Mutational analysis of a minibinder against a DUF4426 domain

A tyrosine, set on a strand among isoleucines and alanines, marked the binding site on the target, a bacterial DUF4426 domain-containing protein. All structures and binding effects described here were inferred by computation, and none was observed experimentally.

Target sequence: MKNLLNSLAKILIFSALSFTFISQSASAENVLETPDYIIHYNAFNSTAIDATAAKQNNLIRSKYTGMLNIAVFKKQADDSTVPVKSINRGTVENLLRQQQSLTFKTIVEGSAKNRAIYYIASFRFADEEQMNFAIELQPDPNQAPIKLTLTQVFYVQ

Starting binder, 66 residues: MRRKLTREQVVKTLRYLRGMDFDDEELYRFIRGHYLMMGYDREEVDRFLKENFDYLKRAYRSFRRR

Folding the sequences together gives this model.
């Protein structure tokens, strides 16, 4: 167990370190930048989400359930960003190509002045299972969707 | 599961958010809420903010003046 966690951490650290050592960390593992948008995302065990946030938003925390969270920000003329809505769809599949469709729940946090918009989808995983995500984000219905992919191994904790 | 926050990661996020008009308390709450919603451990987020918020708010203010 400990050796497997160290190996996974080493892989993640190696990717982040390579990115960090060469230039400003893209933080690209959890941030996708396009010409018009900045997308923040993470996939994690549902047991990791803050309990207060889970209760307030009717999110189920369980040891075999993972979550993918996405927040979409649109670049303004001054290159700053503001949160925007997006139509999101996607799938997650394991190495046996067993596929799950992702249903995104919209969560709005904060006041009108400090609003954050999150899209959370839940999925099932088995211990030590590698999951491949294929996501399409469409914040502008008149443009092609933004593609977001990621691969991650999940461990029951 | 033990995803760790770094100054570099958070500063990059704040640079993109410089158009939003946060005061110090709102900035603190936004950073905390954002990373908790992204599945970071509550104790790690709170420790990170305790150690780094003074630096982060100054960085954010500098981005807004540009």
């Amino acid at each position: 167990m400990k050796n497997l966690l160290n190996s996974l951490a080493k892989i993640l650290i190696f990717s982040a370190l390579s990115f960090t050592f060469i230039s400003q960390s893209a933080s690209a593992e959890n941030v996708l930048e396009t010409p018009d948008y900045i997308i923040h995302y993470n996939a994690f065990n549902s047991t990791a989400i803050d309990a207060t946030a889970a209760k307030q938003n009717n999110l189920i925390r369980s040891k075999y359930t993972g979550m993918l969270n996405i927040a979409v920000f649109k670049k303004q003329a001054d290159d700053s960003t503001v949160p925007v809505k997006s139509i999101n769809r996607g799938t997650v599949e394991n190495l046996l190509r067993q596929q799950q469709s992702l249903t995104f729940k919209t969560i709005v946090e904060g006041s009108a002045k400090n609003r954050a918009i999150y899209y959370i989808a839940s999925f099932r995983f088995a211990d030590e299972e590698q999951m491949n995500f294929a996501i399409e984000l469409q914040p502008d219905p008149n443009q092609a969707p933004i593609k977001l992919t990621l691969t991650q191994v999940f461990y029951v904790q | 599961m033990r995803r760790k926050l770094t100054r570099e990661q958070v500063v990059k996020t704040l640079r993109y958010l410089r158009g939003m008009d946060f005061d110090d308390e709102e900035l603190y709450r936004f950073i905390r809420g954002h990373y908790l919603m992204m599945g970071y451990d509550r104790e790690e987020v709170d420790r990170f903010l305790k150690e780094n918020f003074d630096y982060l708010k100054r960085a954010y203010r500098s981005f807004r003046r540009r």

The binder's second helix lay against that tyrosine, Y118, while its first helix reached target H40, F73 and T81. Each variant was made from, and compared with, the best design so far, called the parent. Mutations always refer to the binder.

1. The first variant combined R3A and F30M. Loop residue R3 had hydrogen-bonded to target N42, and F30, in helix 2, had rested on target A116. Predicted binding was essentially unchanged, and the parent was kept. Neither replacement held a steady contact, suggesting that the original contacts contributed little.

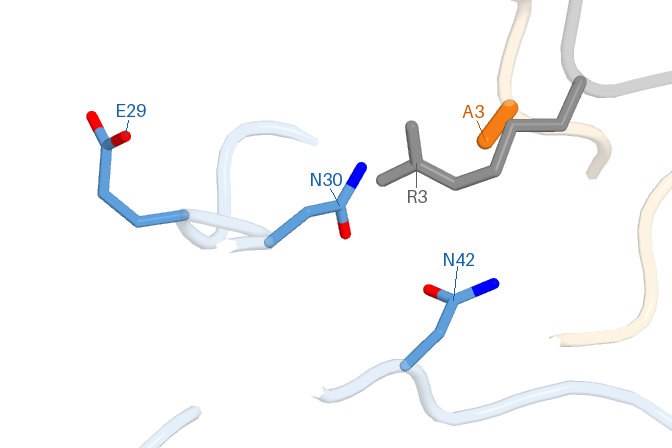
R3A near target E29, N30 and N42, with the old side chain gray, the new one orange and target residues blue. The close-ups each come from a single predicted structure, whose polar contacts are dashed; the text goes by what most predictions agree on, which may be fewer bonds.

2. R42Y replaced a helix 3 arginine that formed a salt bridge with target D50. The mutation was expected to hurt and was dropped. Tyrosine only grazed D50, and the missing charge pair probably accounted for the loss.

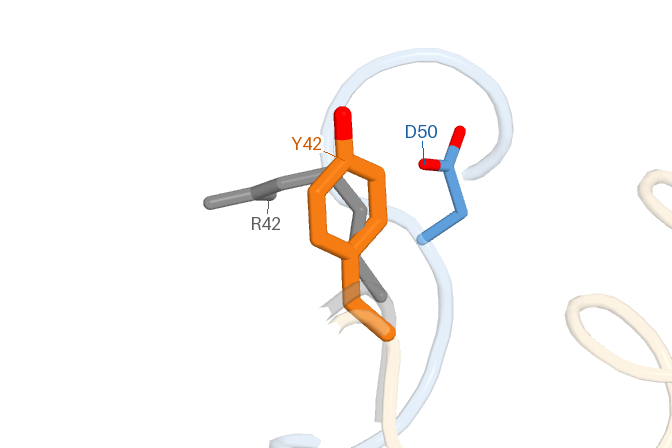
R42Y beside target D50.

3. Y16L altered helix 1, where tyrosine hydrogen-bonded to target E33, lay against I38 and T81, and bonded to T81 through its backbone. This variant was expected to be a weaker binder and was discarded. Leucine kept the I38 contact and backbone bonds but lost the E33 bond and T81 packing, perhaps being too short and nonpolar for this spot.

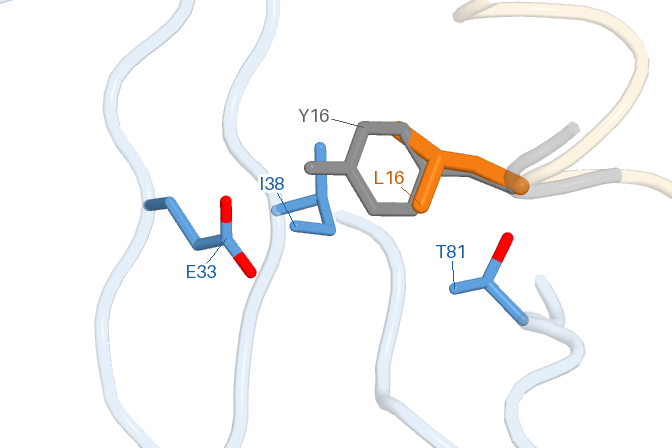
Y16L with target E33, I38 and T81.

4. Y16R replaced the same tyrosine, again beside target E33, I38 and T81. Predicted binding was improved, and the variant became the parent. Arginine made the same contacts as leucine, so these did not explain the difference. Longer-range attraction to acidic target residues such as E33 was a plausible cause.

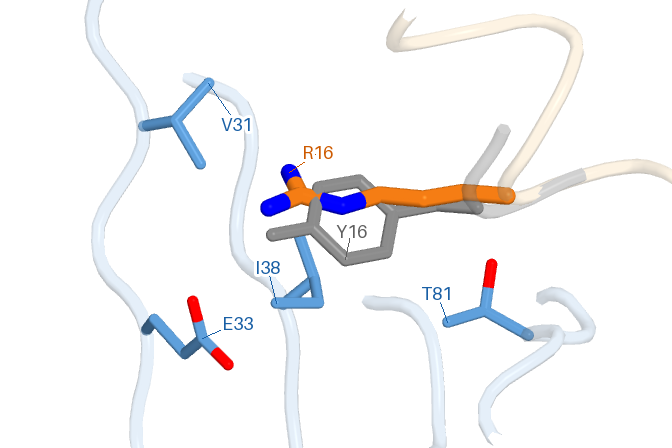
Y16R with target V31, E33, I38 and T81.

5. M37F changed a helix 2 methionine that touched target I107, Y118 and I120 and bonded through its backbone to N69. The mutation was expected to help and was carried forward. Phenylalanine preserved these contacts and also reached target I49, A53 and E109, although binder M38 lost touch with Y118. The broad ring probably filled this largely hydrophobic pocket more completely.

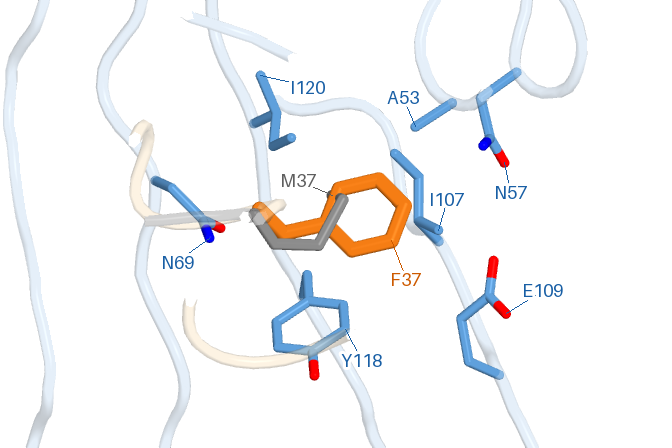
M37F among target A53, N57, N69, I107, E109, Y118 and I120.

6. D21K was paired with F37I. Loop residue D21 had made a backbone hydrogen bond to target N114, and F37 had occupied the Y118 pocket. Predicted binding was sharply reduced, so the parent stood. Lysine scarcely met N114, while the shorter isoleucine no longer reached target A53, I107 or E109. Either loss could have been responsible.

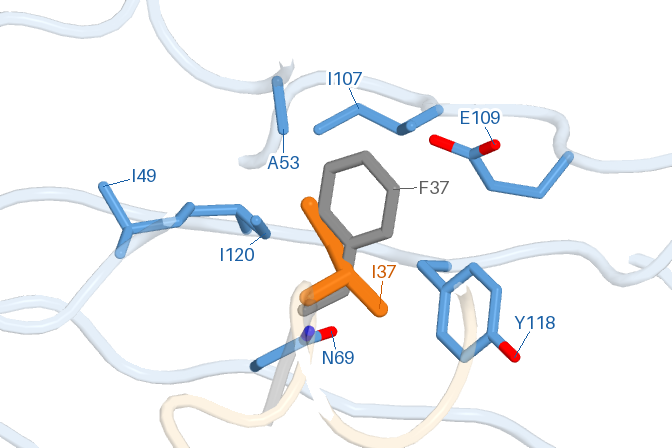
F37I among target I49, A53, N69, I107, E109, Y118 and I120.

7. L17Y and F37Q replaced, respectively, a helix 1 leucine touching target F73 and the phenylalanine in the pocket. The variant was far less likely to bind, by the model, and was rejected. It could not be placed reliably on the target, leaving its contacts unknown. A polar amide would plausibly suit the pocket poorly, but tyrosine might also have interfered.

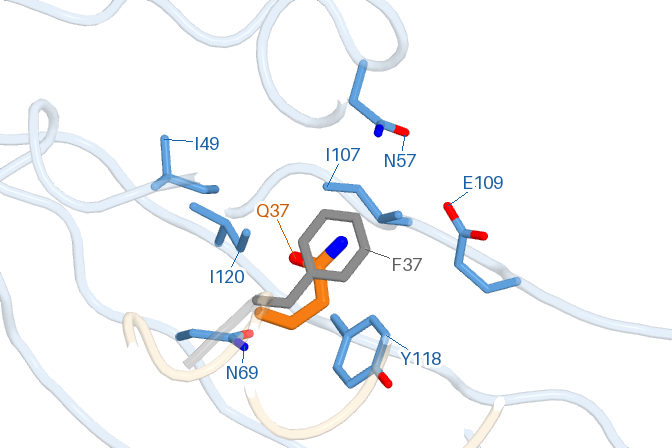
F37Q laid onto the parent's pose, near target I49, N57, I107, E109, Y118 and I120.

8. L17F came with G33L. Binder L17 had leaned on target F73, and G33, in helix 2, had just brushed Y118. The pair was expected to hurt badly and was not retained. No dependable binding arrangement emerged. Both mutations added bulk, so crowding at either position was a possible cause.

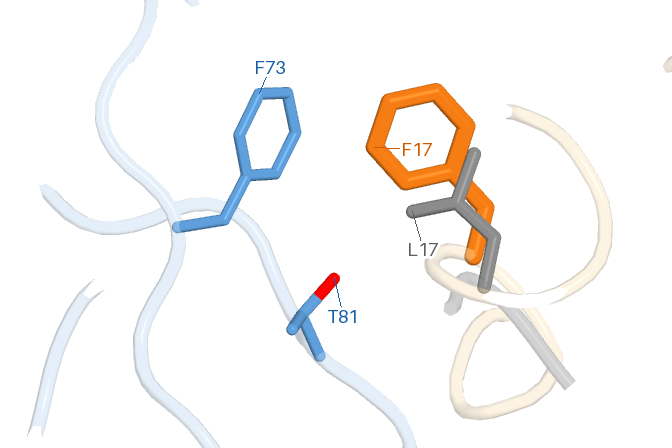
L17F near target F73 and T81.

9. R3E was combined with F37Q. In this parent, R3 hydrogen-bonded to target N30 and the A28 backbone, while F37 sat against Y118 and its neighbors. The variant was expected to be a much weaker binder and was set aside. Its placement was uncertain. F37Q, shared with variant 7, was the natural suspect, although reversing a charge near target E29 could also have mattered.

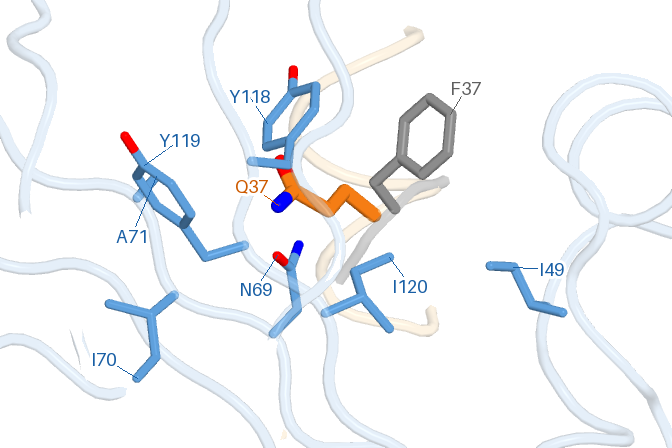
F37Q laid onto the parent's pose, near target I49, N69, A71, Y118 and I120.

10. K4M and F37Y changed a loop lysine with no lasting target contact and, once more, the pocket phenylalanine. Predicted binding was reduced, and neither was kept. M4 also made no steady contact. Y37 gained hydrogen bonds to target N57 and E109 but lost I49 and I120. The polar bonds may not have repaid the lost hydrophobic packing, though K4M could not be excluded as a cause.

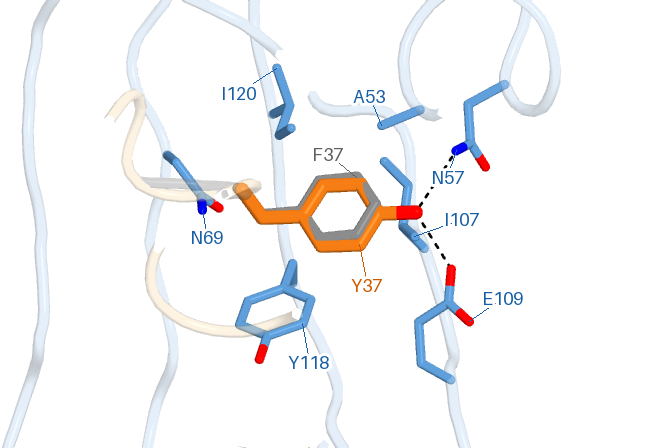
F37Y among target A53, N57, N69, I107, E109, Y118 and I120.

11. R16Y restored the original tyrosine where arginine had touched target I38 and bonded to T81 through its backbone. The reversion was expected to hurt greatly, so arginine stayed. Tyrosine kept those contacts and packed against T81, this time without bonding to E33. Contacts alone did not explain the decline, which again fitted a preference for positive charge here.

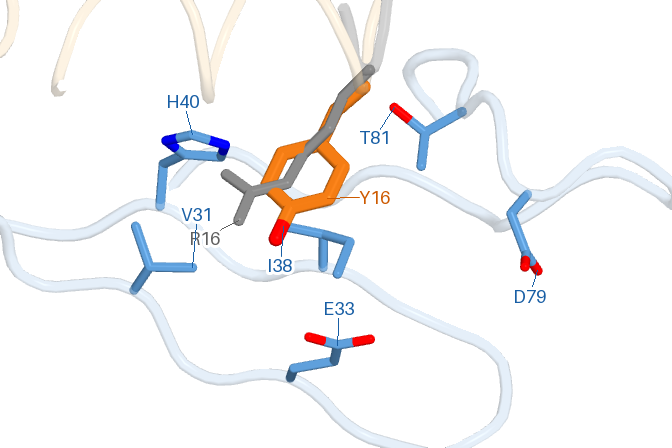
R16Y with target V31, E33, I38, H40, D79 and T81.

12. D21L replaced the loop aspartate whose backbone bonded to target N114. By the model, the variant was much less likely to bind, and it was discarded. That bond survived, while binder Q9 and M38 lost packing against target E29 and N42, respectively. The local contacts offered no explanation; aspartate may have shaped the loop or complemented target K113 and R115.

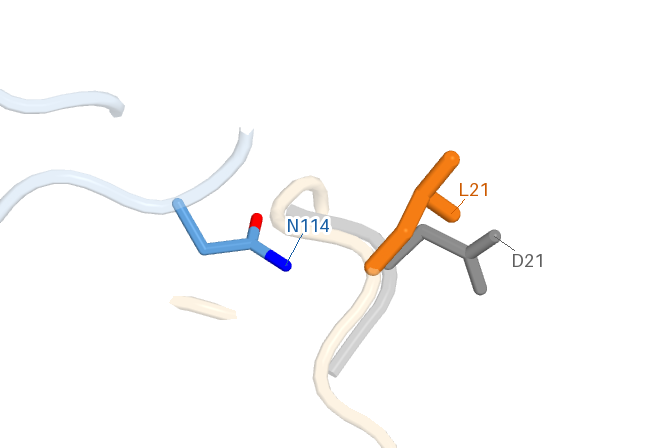
D21L beside target N114.

13. M20V and G39F altered two loops. M20 had lain across target V82, P83 and N114, whereas G39 had lightly touched F44 and A48. Predicted binding was greatly reduced, and the parent remained. The model found no convincing complex. Valine might have been too short, or phenylalanine might have disrupted a turn that needed glycine.

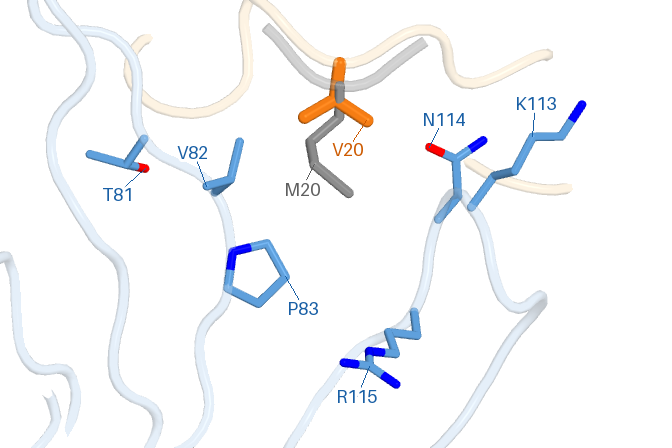
M20V laid onto the parent's pose, near target T81, V82, P83, K113, N114 and R115.

14. Y35V removed a helix 2 tyrosine that hydrogen-bonded to target E29. The result was expected to be a far weaker binder and was rejected. No trustworthy pose was obtained. Valine could not form that bond and, being branched near the backbone, might also have destabilized the helix.

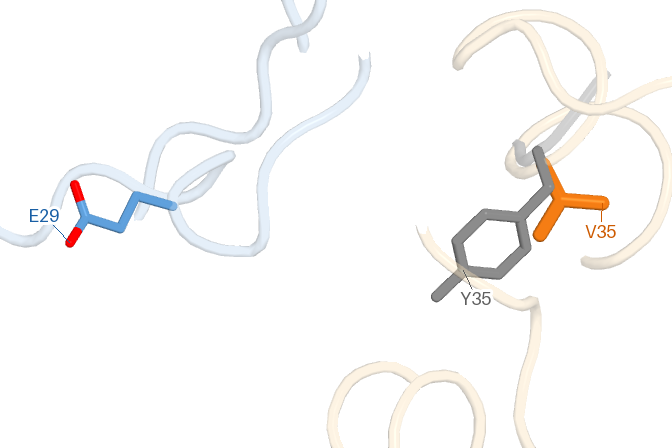
Y35V near target E29.

15. R18H accompanied G39A. Loop residue R18 had bonded to the backbone of target D78 and touched S80, while G39 had skimmed F44 and A48. Together they were expected to hurt severely, and both were dropped. The binder's position was unresolved. As in variant 13, G39 had been replaced, hinting that its loop needed glycine, although the effects were not separated.

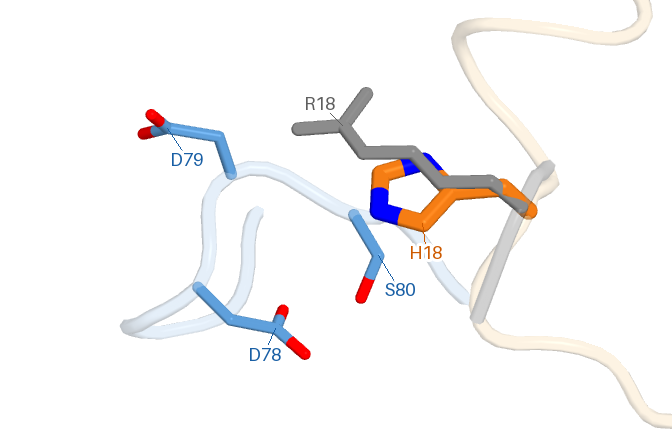
R18H near target D78, D79 and S80.

16. T13I and H34F changed residues in helices 1 and 2 that both touched target H40. Binder H34 also bonded to target E29 and, through its backbone, to Y118. Predicted binding was improved, and this variant became the parent. Both replacements still met H40; F34 gave up the E29 bond, kept the backbone bond and reached target F73. Greater hydrophobic burial probably helped, but neither mutation could be credited alone.

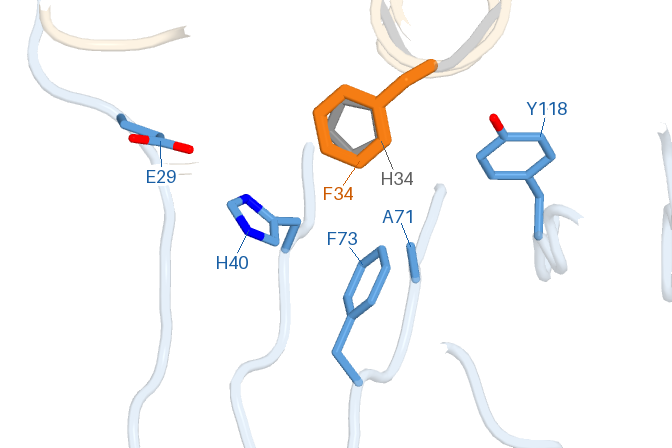
H34F among target E29, H40, A71, F73 and Y118.

17. R18H was made alone, replacing the arginine at target D78 and S80. Predicted binding was about the same, so the parent was retained. Histidine touched both residues and bonded to their backbones, apparently an adequate substitute. This pointed to G39A as the likelier problem in variant 15, although the parents differed.

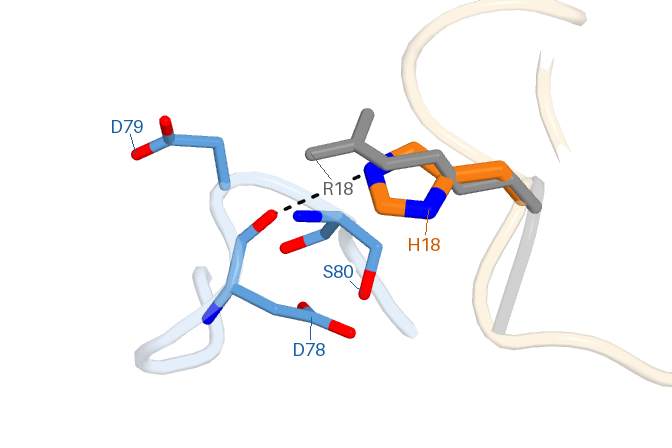
R18H with target D78, D79 and S80.

The best design was variant 16, carrying T13I, Y16R, H34F and M37F. Its interface was modelled with confidence, and it was expected to be a far stronger binder than the starting design.

Final sequence: MRRKLTREQVVKILRRLRGMDFDDEELYRFIRGFYLFMGYDREEVDRFLKENFDYLKRAYRSFRRR

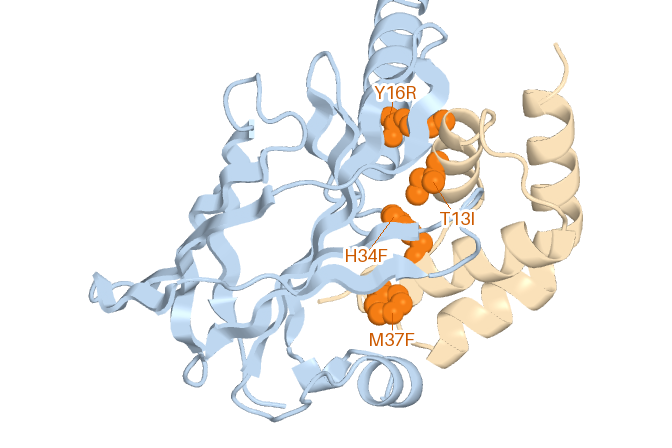
The final complex, with the target pale blue, the binder pale orange and side chains differing from the start as orange spheres.

Overall, the predictions favored a hydrophobic center with charged edges. The target pocket around I107, Y118 and I120 was best served by phenylalanine at binder position 37, while isoleucine at 13 and phenylalanine at 34 together suited the H40 and F73 surface. At the edges, the model preferred arginine at 16 near target E33, arginine at 42 opposite D50, aspartate at 21 beside N114, and tyrosine at 35 toward E29. Binder positions 3, 18 and 30 tolerated some change.

The predictions argued against leucine or tyrosine at 16, tyrosine at 42, leucine at 21 and valine at 35. More tentatively, because the evidence came from paired mutations, they also disfavored shorter or more polar side chains at 37, added bulk at 17 or 33, shortening M20, and replacing G39.